# Varying a minibinder against an Imm7 family immunity protein

The target is an Imm7 family immunity protein from Actinomycetes.

Target sequence: MYEFHGWFSLAQNAEESDAGQLRSIVDKLAELVGELRFSTVSAEIKWLNGECFLLLNGLANRSRDEVAAMSGVLEFVTRHLPGSFGILYERDDETSAPPGPNSFRVQVMARGAITERPDPFLSPCRPLIED

Starting binder sequence: NDDDDDEEDERIIERAMLAVASFLLESDSPESRESVRDAAAIWLALVKAGRMSPQRFEERILRFISSQ

Computed backbone of the complex, before any changes:
């Protein structure tokens, strides 16, 4: 299972923003993410008080290819909306990569890039059941 | 086992990717080329994940190209 939860504040540039250009780029993003909406996956774009947010949540069975699609969406945002910032918590319960299958990886979007950062506030999101 | 459905699926995907390649060669807009490249990569990943059919992939690709 691949689990993810995140939000991103979308902005064309950190220094200035053209509302018409932002909406044009966001319309393209909406087309791209429209195919990510399944019964177990939510990808929403919301305009709230003049600001635009991308919200991603899901629990899916095909972690490898769905992660690749999610990564592609986030790369689109970093390339076309470099003023954007936000955070995505993700977990793959079949992974052998750190931090392991019972912990979230934390991806931070800022300054046109996505970087993995430790999360000092979260313990493992699911307890291990030991027999 | 490859059956007729798998061969048709591959043909549909190849046809869509040829349309992408043609657009990338002919477009004068770096932004449009990058957007189409991104769409192809994202939606192809969804096809591999079983979340998008090859037919829908082609439909969406052609529509996205024509909107550029």
């Amino acid at each position: 299972m691949y689990e993810f939860h995140g939000w991103f504040s979308l902005a064309q540039n950190a220094e200035e923003s053209d509302a018409g250009q932002l909406r044009s780029i966001v319309d393209k993003l909406a087309e791209l993410v429209g195919e990510l909406r399944f019964s177990t996956v939510s990808a929403e774009i919301k305009w709230l008080n003049g600001e635009c947010f991308l919200l991603l949540n899901g629990l899916a069975n095909r972690s490898r290819d769905e992660v690749a699609a999610m990564s592609g969406v986030l790369e689109f945002v970093t390339r076309h909306l470099p003023g954007s910032f936000g955070i995505l918590y993700e977990r793959d319960d079949e992974t052998s990569a750190p931090p392991g299958p019972n912990s979230f990886r934390v991806q931070v979007m800022a300054r046109g890039a996505i970087t993995e950062r430790p999360d000092p506030f979260l313990s493992p999101c699911r307890p291990l059941i030991e027999d | 086992n490859d059956d007729d459905d798998d061969e048709e699926d591959e043909r549909i995907i190849e046809r869509a990717m040829l349309a992408v390649a043609s657009f990338l060669l002919e477009s004068d807009s770096p932004e449009s080329r990058e957007s189409v490249r991104d769409a192809a990569a994202i939606w192809l990943a969804l096809v591999k994940a079983g979340r998008m059919s090859p037919q829908r992939f082609e439909e969406r690709i052609l529509r996205f190209i024509s909107s550029q």

All structures here are computed, so every effect on binding is a prediction rather than a measurement.

## 1. K48R

The substitution K48R is predicted to strengthen binding. In the binder's second helix, Lys48 rests against the target's Asp65, and Arg48 does the same. Arginine's broader charged group may suit this acidic neighbor, though the contacts alone do not explain the gain. This variant becomes the best design so far.

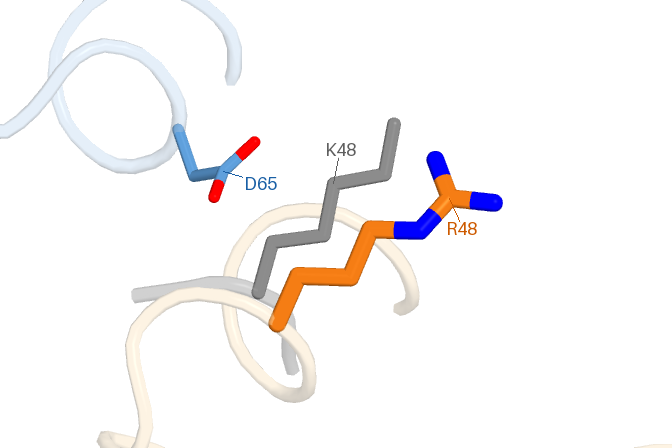
K48R beside target Asp65, with the old side chain in gray, the new one in orange and the target in blue. In every panel, a dashed line is a polar contact in that particular model; a bond that most other predictions lack is treated as absent in the text.

## 2. E31R

With E31R, the design is predicted to bind far more weakly. The binder's Glu31, in helix 2, only grazes target Ile25, Lys28 and His80, yet with arginine there the binder cannot be placed reliably. A longer, positive side chain may crowd this edge or repel Lys28. The substitution is dropped.

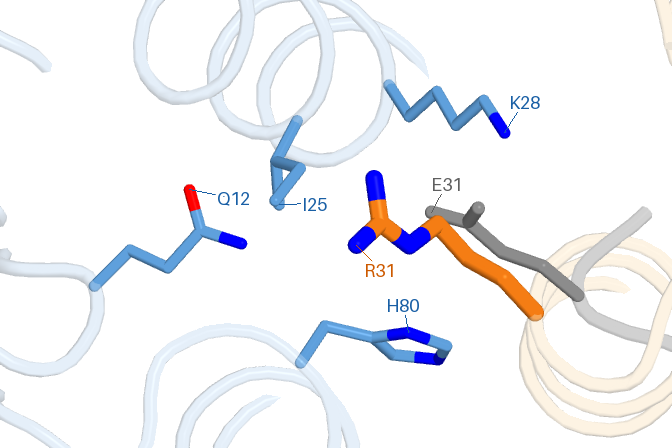
E31R with target Gln12, Ile25, Lys28 and His80.

## 3. A49E and R51H

Together, A49E and R51H have a strongly negative predicted effect. Binder Ala49, in helix 2, touches target Asp65 and Glu66, while Arg51, in the following loop, lies against target Phe38 and forms a salt bridge with Glu66. The variant's position on the target is uncertain. Adding an acid beside acids and removing a positive charge could each be costly, and neither change is kept.

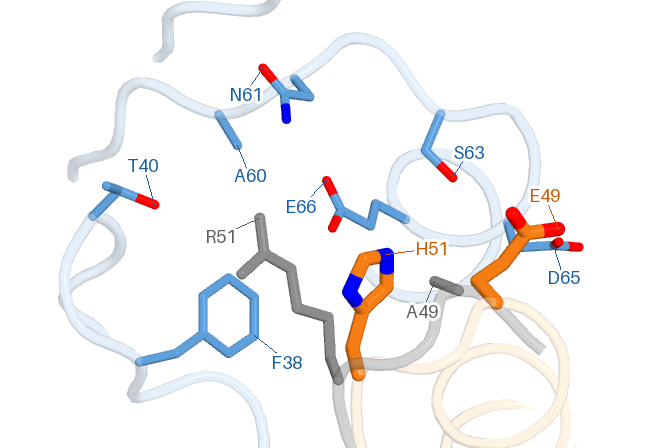
A49E and R51H overlaid on the earlier pose, near target residues including Phe38, Asp65 and Glu66.

## 4. E34Q and M52N

The variant carrying E34Q and M52N is a much poorer predicted binder and is set aside. Binder Glu34, in helix 2, meets target Arg79 and His80, making a salt bridge with the arginine. The binder's loop residue Met52 leans on target Glu35. Glutamine lacks the charge for that bridge and asparagine has less reach than methionine, so either could explain why no dependable binding arrangement emerges.

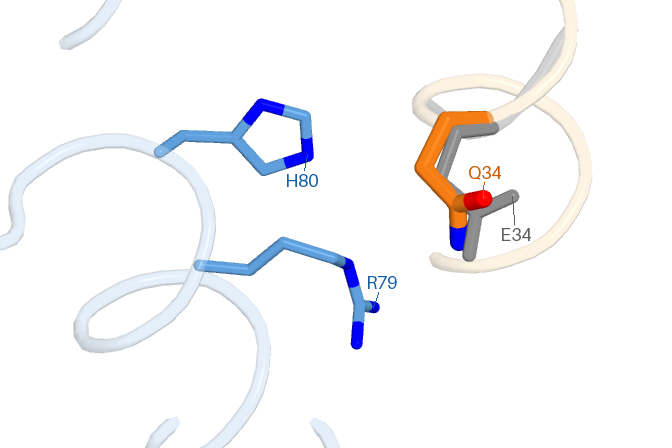
E34Q superimposed on the earlier pose, beside target Arg79 and His80.

## 5. E31A and A45S

Combining E31A and A45S, both in helix 2, is predicted to strengthen binding. Binder Ala31 retains only a faint contact with target His80. Binder Ala45 touches target Asp65 and Ala69, whereas Ser45 keeps just Ala69.

Neither substitution can be credited alone. Still, the binder evidently can do without glutamate at position 31, which suggests that the trouble with E31R lies in what arginine adds. Both substitutions carry forward.

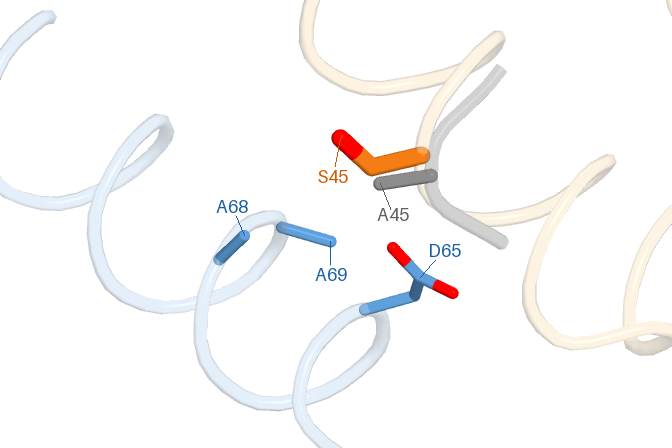
A45S with target Asp65, Ala68 and Ala69.

## 6. A49V and F64Y

The pair A49V and F64Y is predicted to weaken binding greatly. Beforehand, binder Ala49 sits against target Asp65, and Phe64, in helix 3, nestles among target Lys28, Glu31 and Leu32. Afterward, the complex is too uncertain to read contacts from. Branched valine may not fit at position 49, or tyrosine's hydroxyl may be poorly accommodated near Leu32. The best design so far stands.

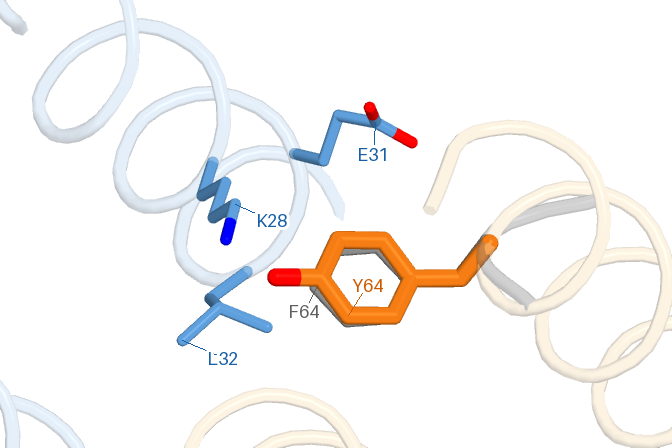
F64Y placed on the earlier pose, among target Lys28, Glu31 and Leu32.

## 7. E34L

The predicted effect of E34L is strongly negative. In the best design so far, binder Glu34 only skims target Arg79 and His80, but leucine leaves the binder without a convincing placement. Both replacements tried here remove a negative charge, so attraction to Arg79 may matter even when direct contact is light. Glu34 stays.

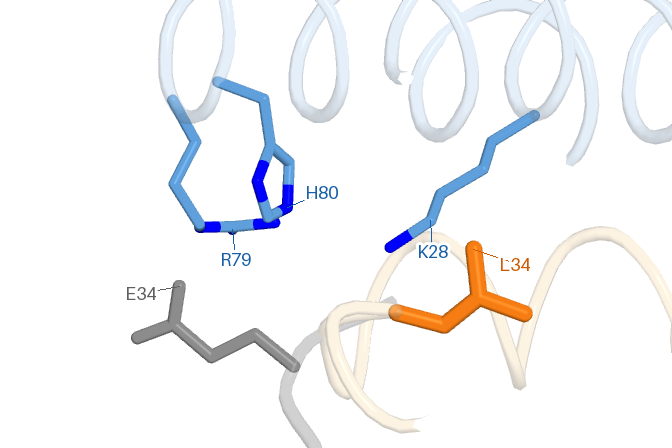
E34L overlaid on the earlier pose, with target Lys28, Arg79 and His80.

## 8. S67M

S67M yields a better predicted binder. Near the end of the binder's third helix, Ser67 scarcely reaches target Glu31, while Met67 settles against it. The long, flexible methionine probably covers the carbon portion of the glutamate, a reminder that charged residues also offer nonpolar surface. Met67 joins the best design so far.

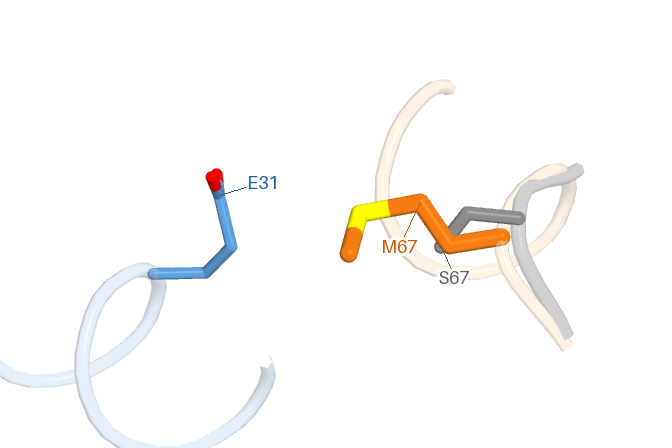
S67M next to target Glu31.

## 9. A39K and R51N

With A39K and R51N, the variant is predicted to bind much more weakly. Binder Ala39, in helix 2, lightly brushes target Leu32, so lysine would bring bulk and charge toward a hydrophobic residue. Asparagine at position 51 cannot reproduce arginine's salt bridge to target Glu66 and may lose Phe38 too. No trustworthy pose is available to separate these possibilities, and both substitutions are discarded.

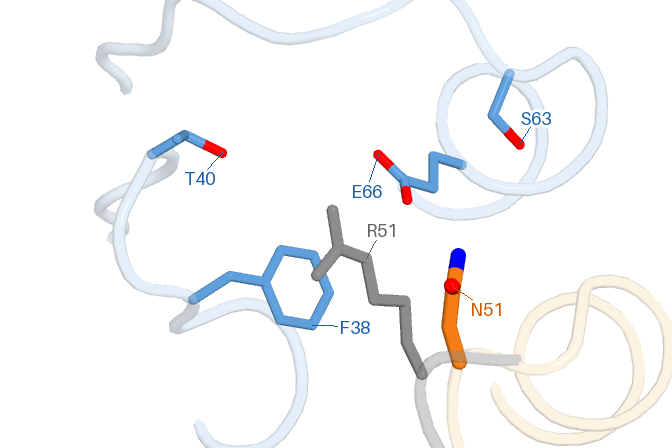
R51N mapped onto the earlier pose, with target Phe38, Thr40, Ser63 and Glu66.

## 10. A39N

On its own, A39N is predicted to weaken binding sharply. Binder Ala39 has only a glancing contact with target Leu32, but the asparagine variant finds no well-defined place on the target. As with lysine, a larger polar group may be hard to house here. A residue with little contact does not necessarily have room to grow. Ala39 is retained.

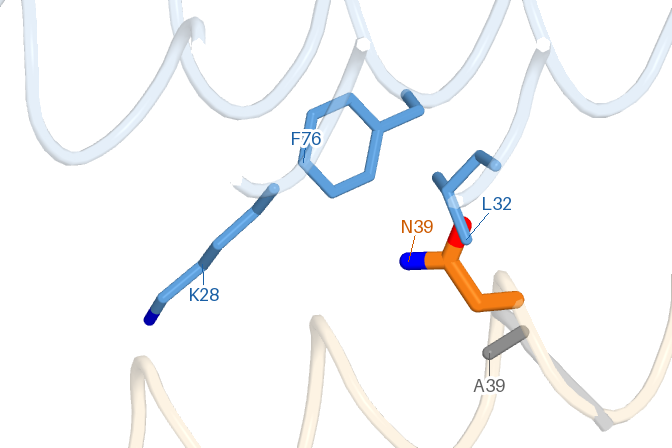
A39N superimposed on the earlier pose, near target Lys28, Leu32 and Phe76.

## 11. R51W and R60N

A far poorer predicted binder results from R51W with R60N. Binder Arg60, in helix 3, forms salt bridges with target Glu31 and Glu35 and a hydrogen bond to the backbone of Glu31. Arg51 pairs with target Glu66. Tryptophan might still reach target Phe38, but both replacements are neutral, and the loss of charge pairing plausibly explains why the binding mode is unresolved. Neither is adopted.

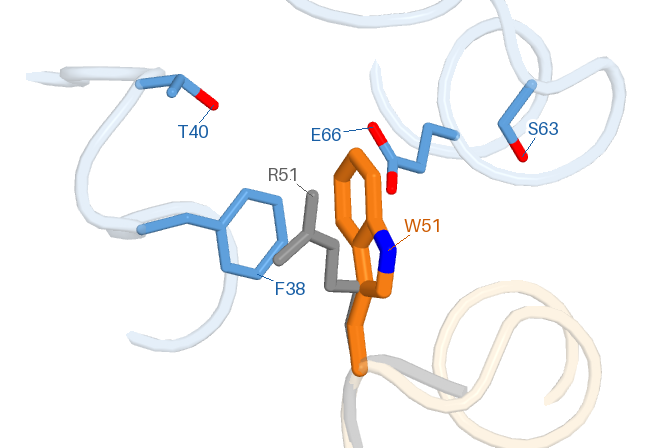
R51W placed on the earlier pose, beside target Phe38, Thr40, Ser63 and Glu66.

## 12. R60K and I61M

For R60K with I61M, the predicted effect is positive. Binder Lys60 preserves the salt bridges to target Glu31 and Glu35, along with the backbone hydrogen bond, suggesting that either positive residue can serve. Its helix 3 neighbor at position 61 makes no lasting target contact as isoleucine or methionine.

Elsewhere, binder Ile42, Met67 and Gln68 gain packing against target Leu32, Asp27 and Lys28, respectively. The helices may have settled a little differently, through either substitution or both. The pair is kept.

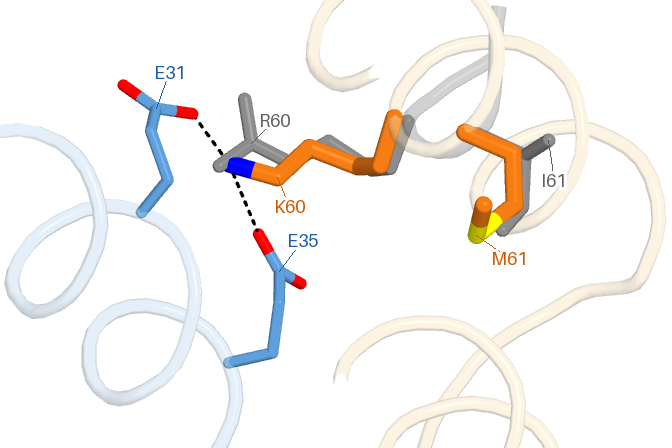
R60K and I61M with target Glu31 and Glu35.

## 13. W43F

The W43F variant is predicted to bind more tightly. In helix 2, binder Trp43 contacts target Glu31, Leu32 and Glu35 and donates a hydrogen bond to the Leu32 backbone. Phe43 still touches Leu32 and Glu35 but gives up the rest.

Binder Arg63 now reaches target Glu31, and binder Phe64 reaches target Phe76, while binder Ile42 and Leu46 lose target Leu32 and Leu36, respectively. The smaller ring may let helix 3 sit closer, outweighing the lost hydrogen bond. This becomes the best design so far.

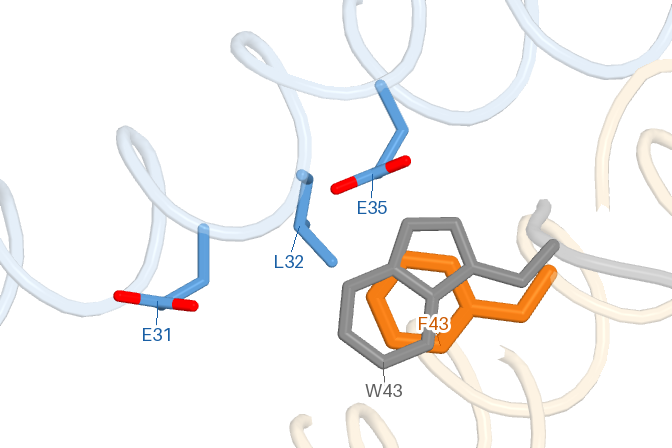
W43F among target Glu31, Leu32 and Glu35.

## 14. M67L

M67L leaves predicted binding essentially unchanged. Binder Met67 spans target Asp27, Lys28 and Glu31. The shorter leucine misses Asp27, while binder Ile42 regains target Leu32. Either sizable nonpolar side chain seems adequate at this end of the helix, and the best design so far keeps methionine.

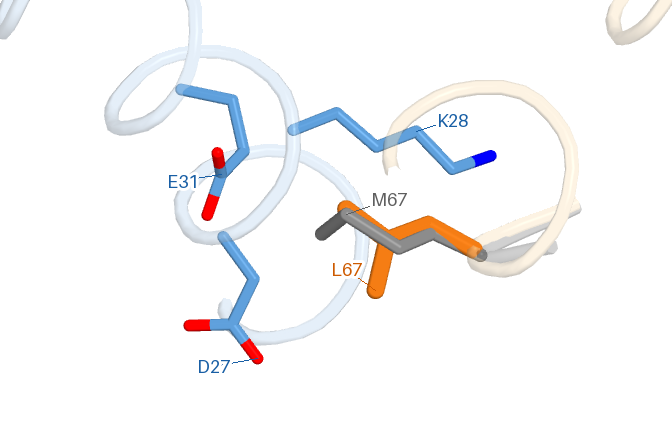
M67L alongside target Asp27, Lys28 and Glu31.

## 15. A49K

A49K is predicted to weaken binding substantially. Binder Lys49 keeps alanine's contact with target Asp65 and adds a salt bridge to it, and binder Arg51 also gains a bridge to Asp65. However, binder Ile42 loses target Ala69 and Val73, and binder Ser45 loses Ala69.

The new charge pairs seem to come at the expense of close packing along helix 2. Variants with glutamate or valine here also fare badly, albeit alongside other substitutions, so a need for small size fits all three results. Ala49 remains.

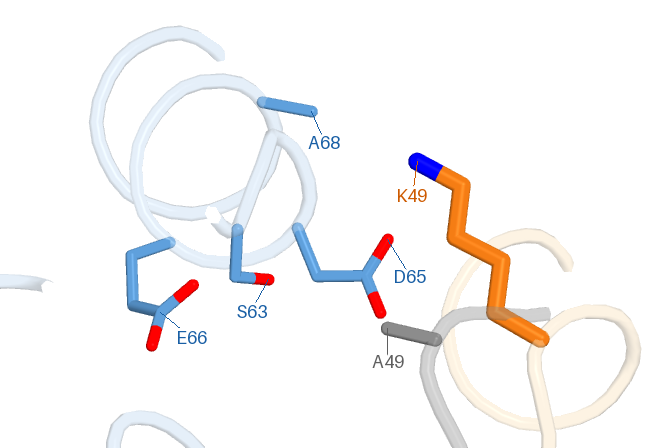
A49K with target Ser63, Asp65, Glu66 and Ala68.

## 16. R51L

R51L makes a much poorer predicted binder and is not kept. Binder Arg51 offers both a surface for target Phe38 and a charge for target Glu66. Leucine could supply only the first, and its complex cannot be modeled with confidence. This single substitution shows that position 51 matters in its own right, and the paired variants with histidine, asparagine and tryptophan are consistent with a need for a long, positive side chain.

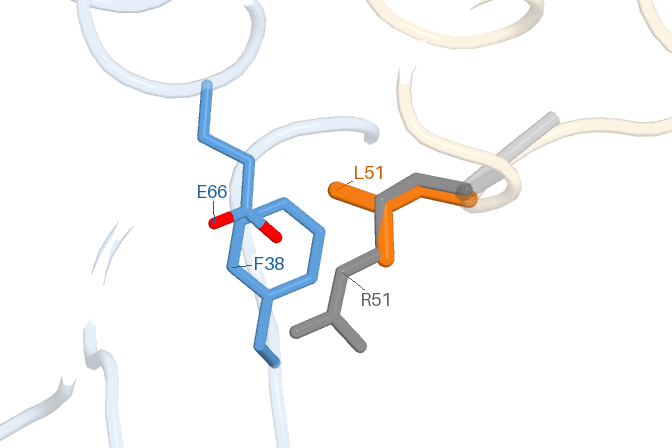
R51L overlaid on the earlier pose, beside target Phe38 and Glu66.

## The final design and what the target favors

The best design overall is variant 13, which carries E31A, W43F, A45S, K48R, R60K, I61M and S67M. It is a far better predicted binder than the starting design, and its interface is modeled with confidence.

Final binder sequence: NDDDDDEEDERIIERAMLAVASFLLESDSPASRESVRDAAAIFLSLVRAGRMSPQRFEEKMLRFISMQ

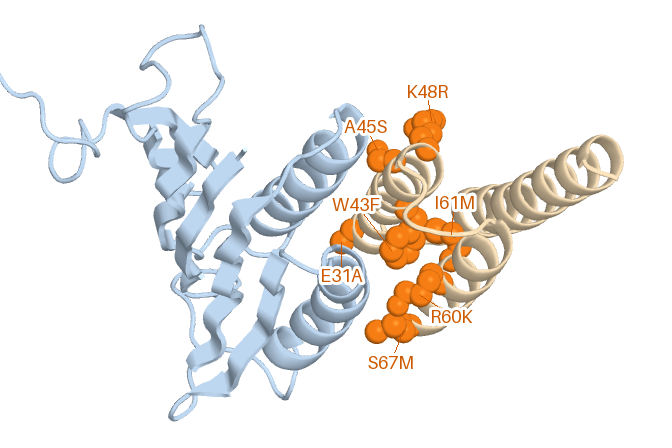
The whole final complex, with the target in pale blue, the binder in pale orange and side chains that differ from the start as orange spheres.

The predictions favor a closely fitted nonpolar center. Binder Ile42 covers target Ala69, Gly72 and Val73, with Leu46 also meeting Ala69. Binder Phe43 and Phe64 share target Leu32, and Phe64 extends to Phe76. Phenylalanine is preferred to tryptophan at position 43, and methionine or leucine at position 67 carries the packing out to target Lys28 and Glu31.

Around this center, they favor complementary charges. Binder Glu34 and Asp38 face target Arg79 and His80. Binder Arg56, Lys60 and Arg63 engage the acidic patch formed by target Glu31 and Glu35. Binder Arg48 lies against target Asp65, and Arg51 serves both target Phe38 and Glu66.

Small residues are favored at binder positions 39 and 49 and are well tolerated at 31 and 45. The changes to avoid are arginine at 31, neutral replacements at 34 or 51, and extra bulk at 39 or 49, even when that bulk brings a new salt bridge.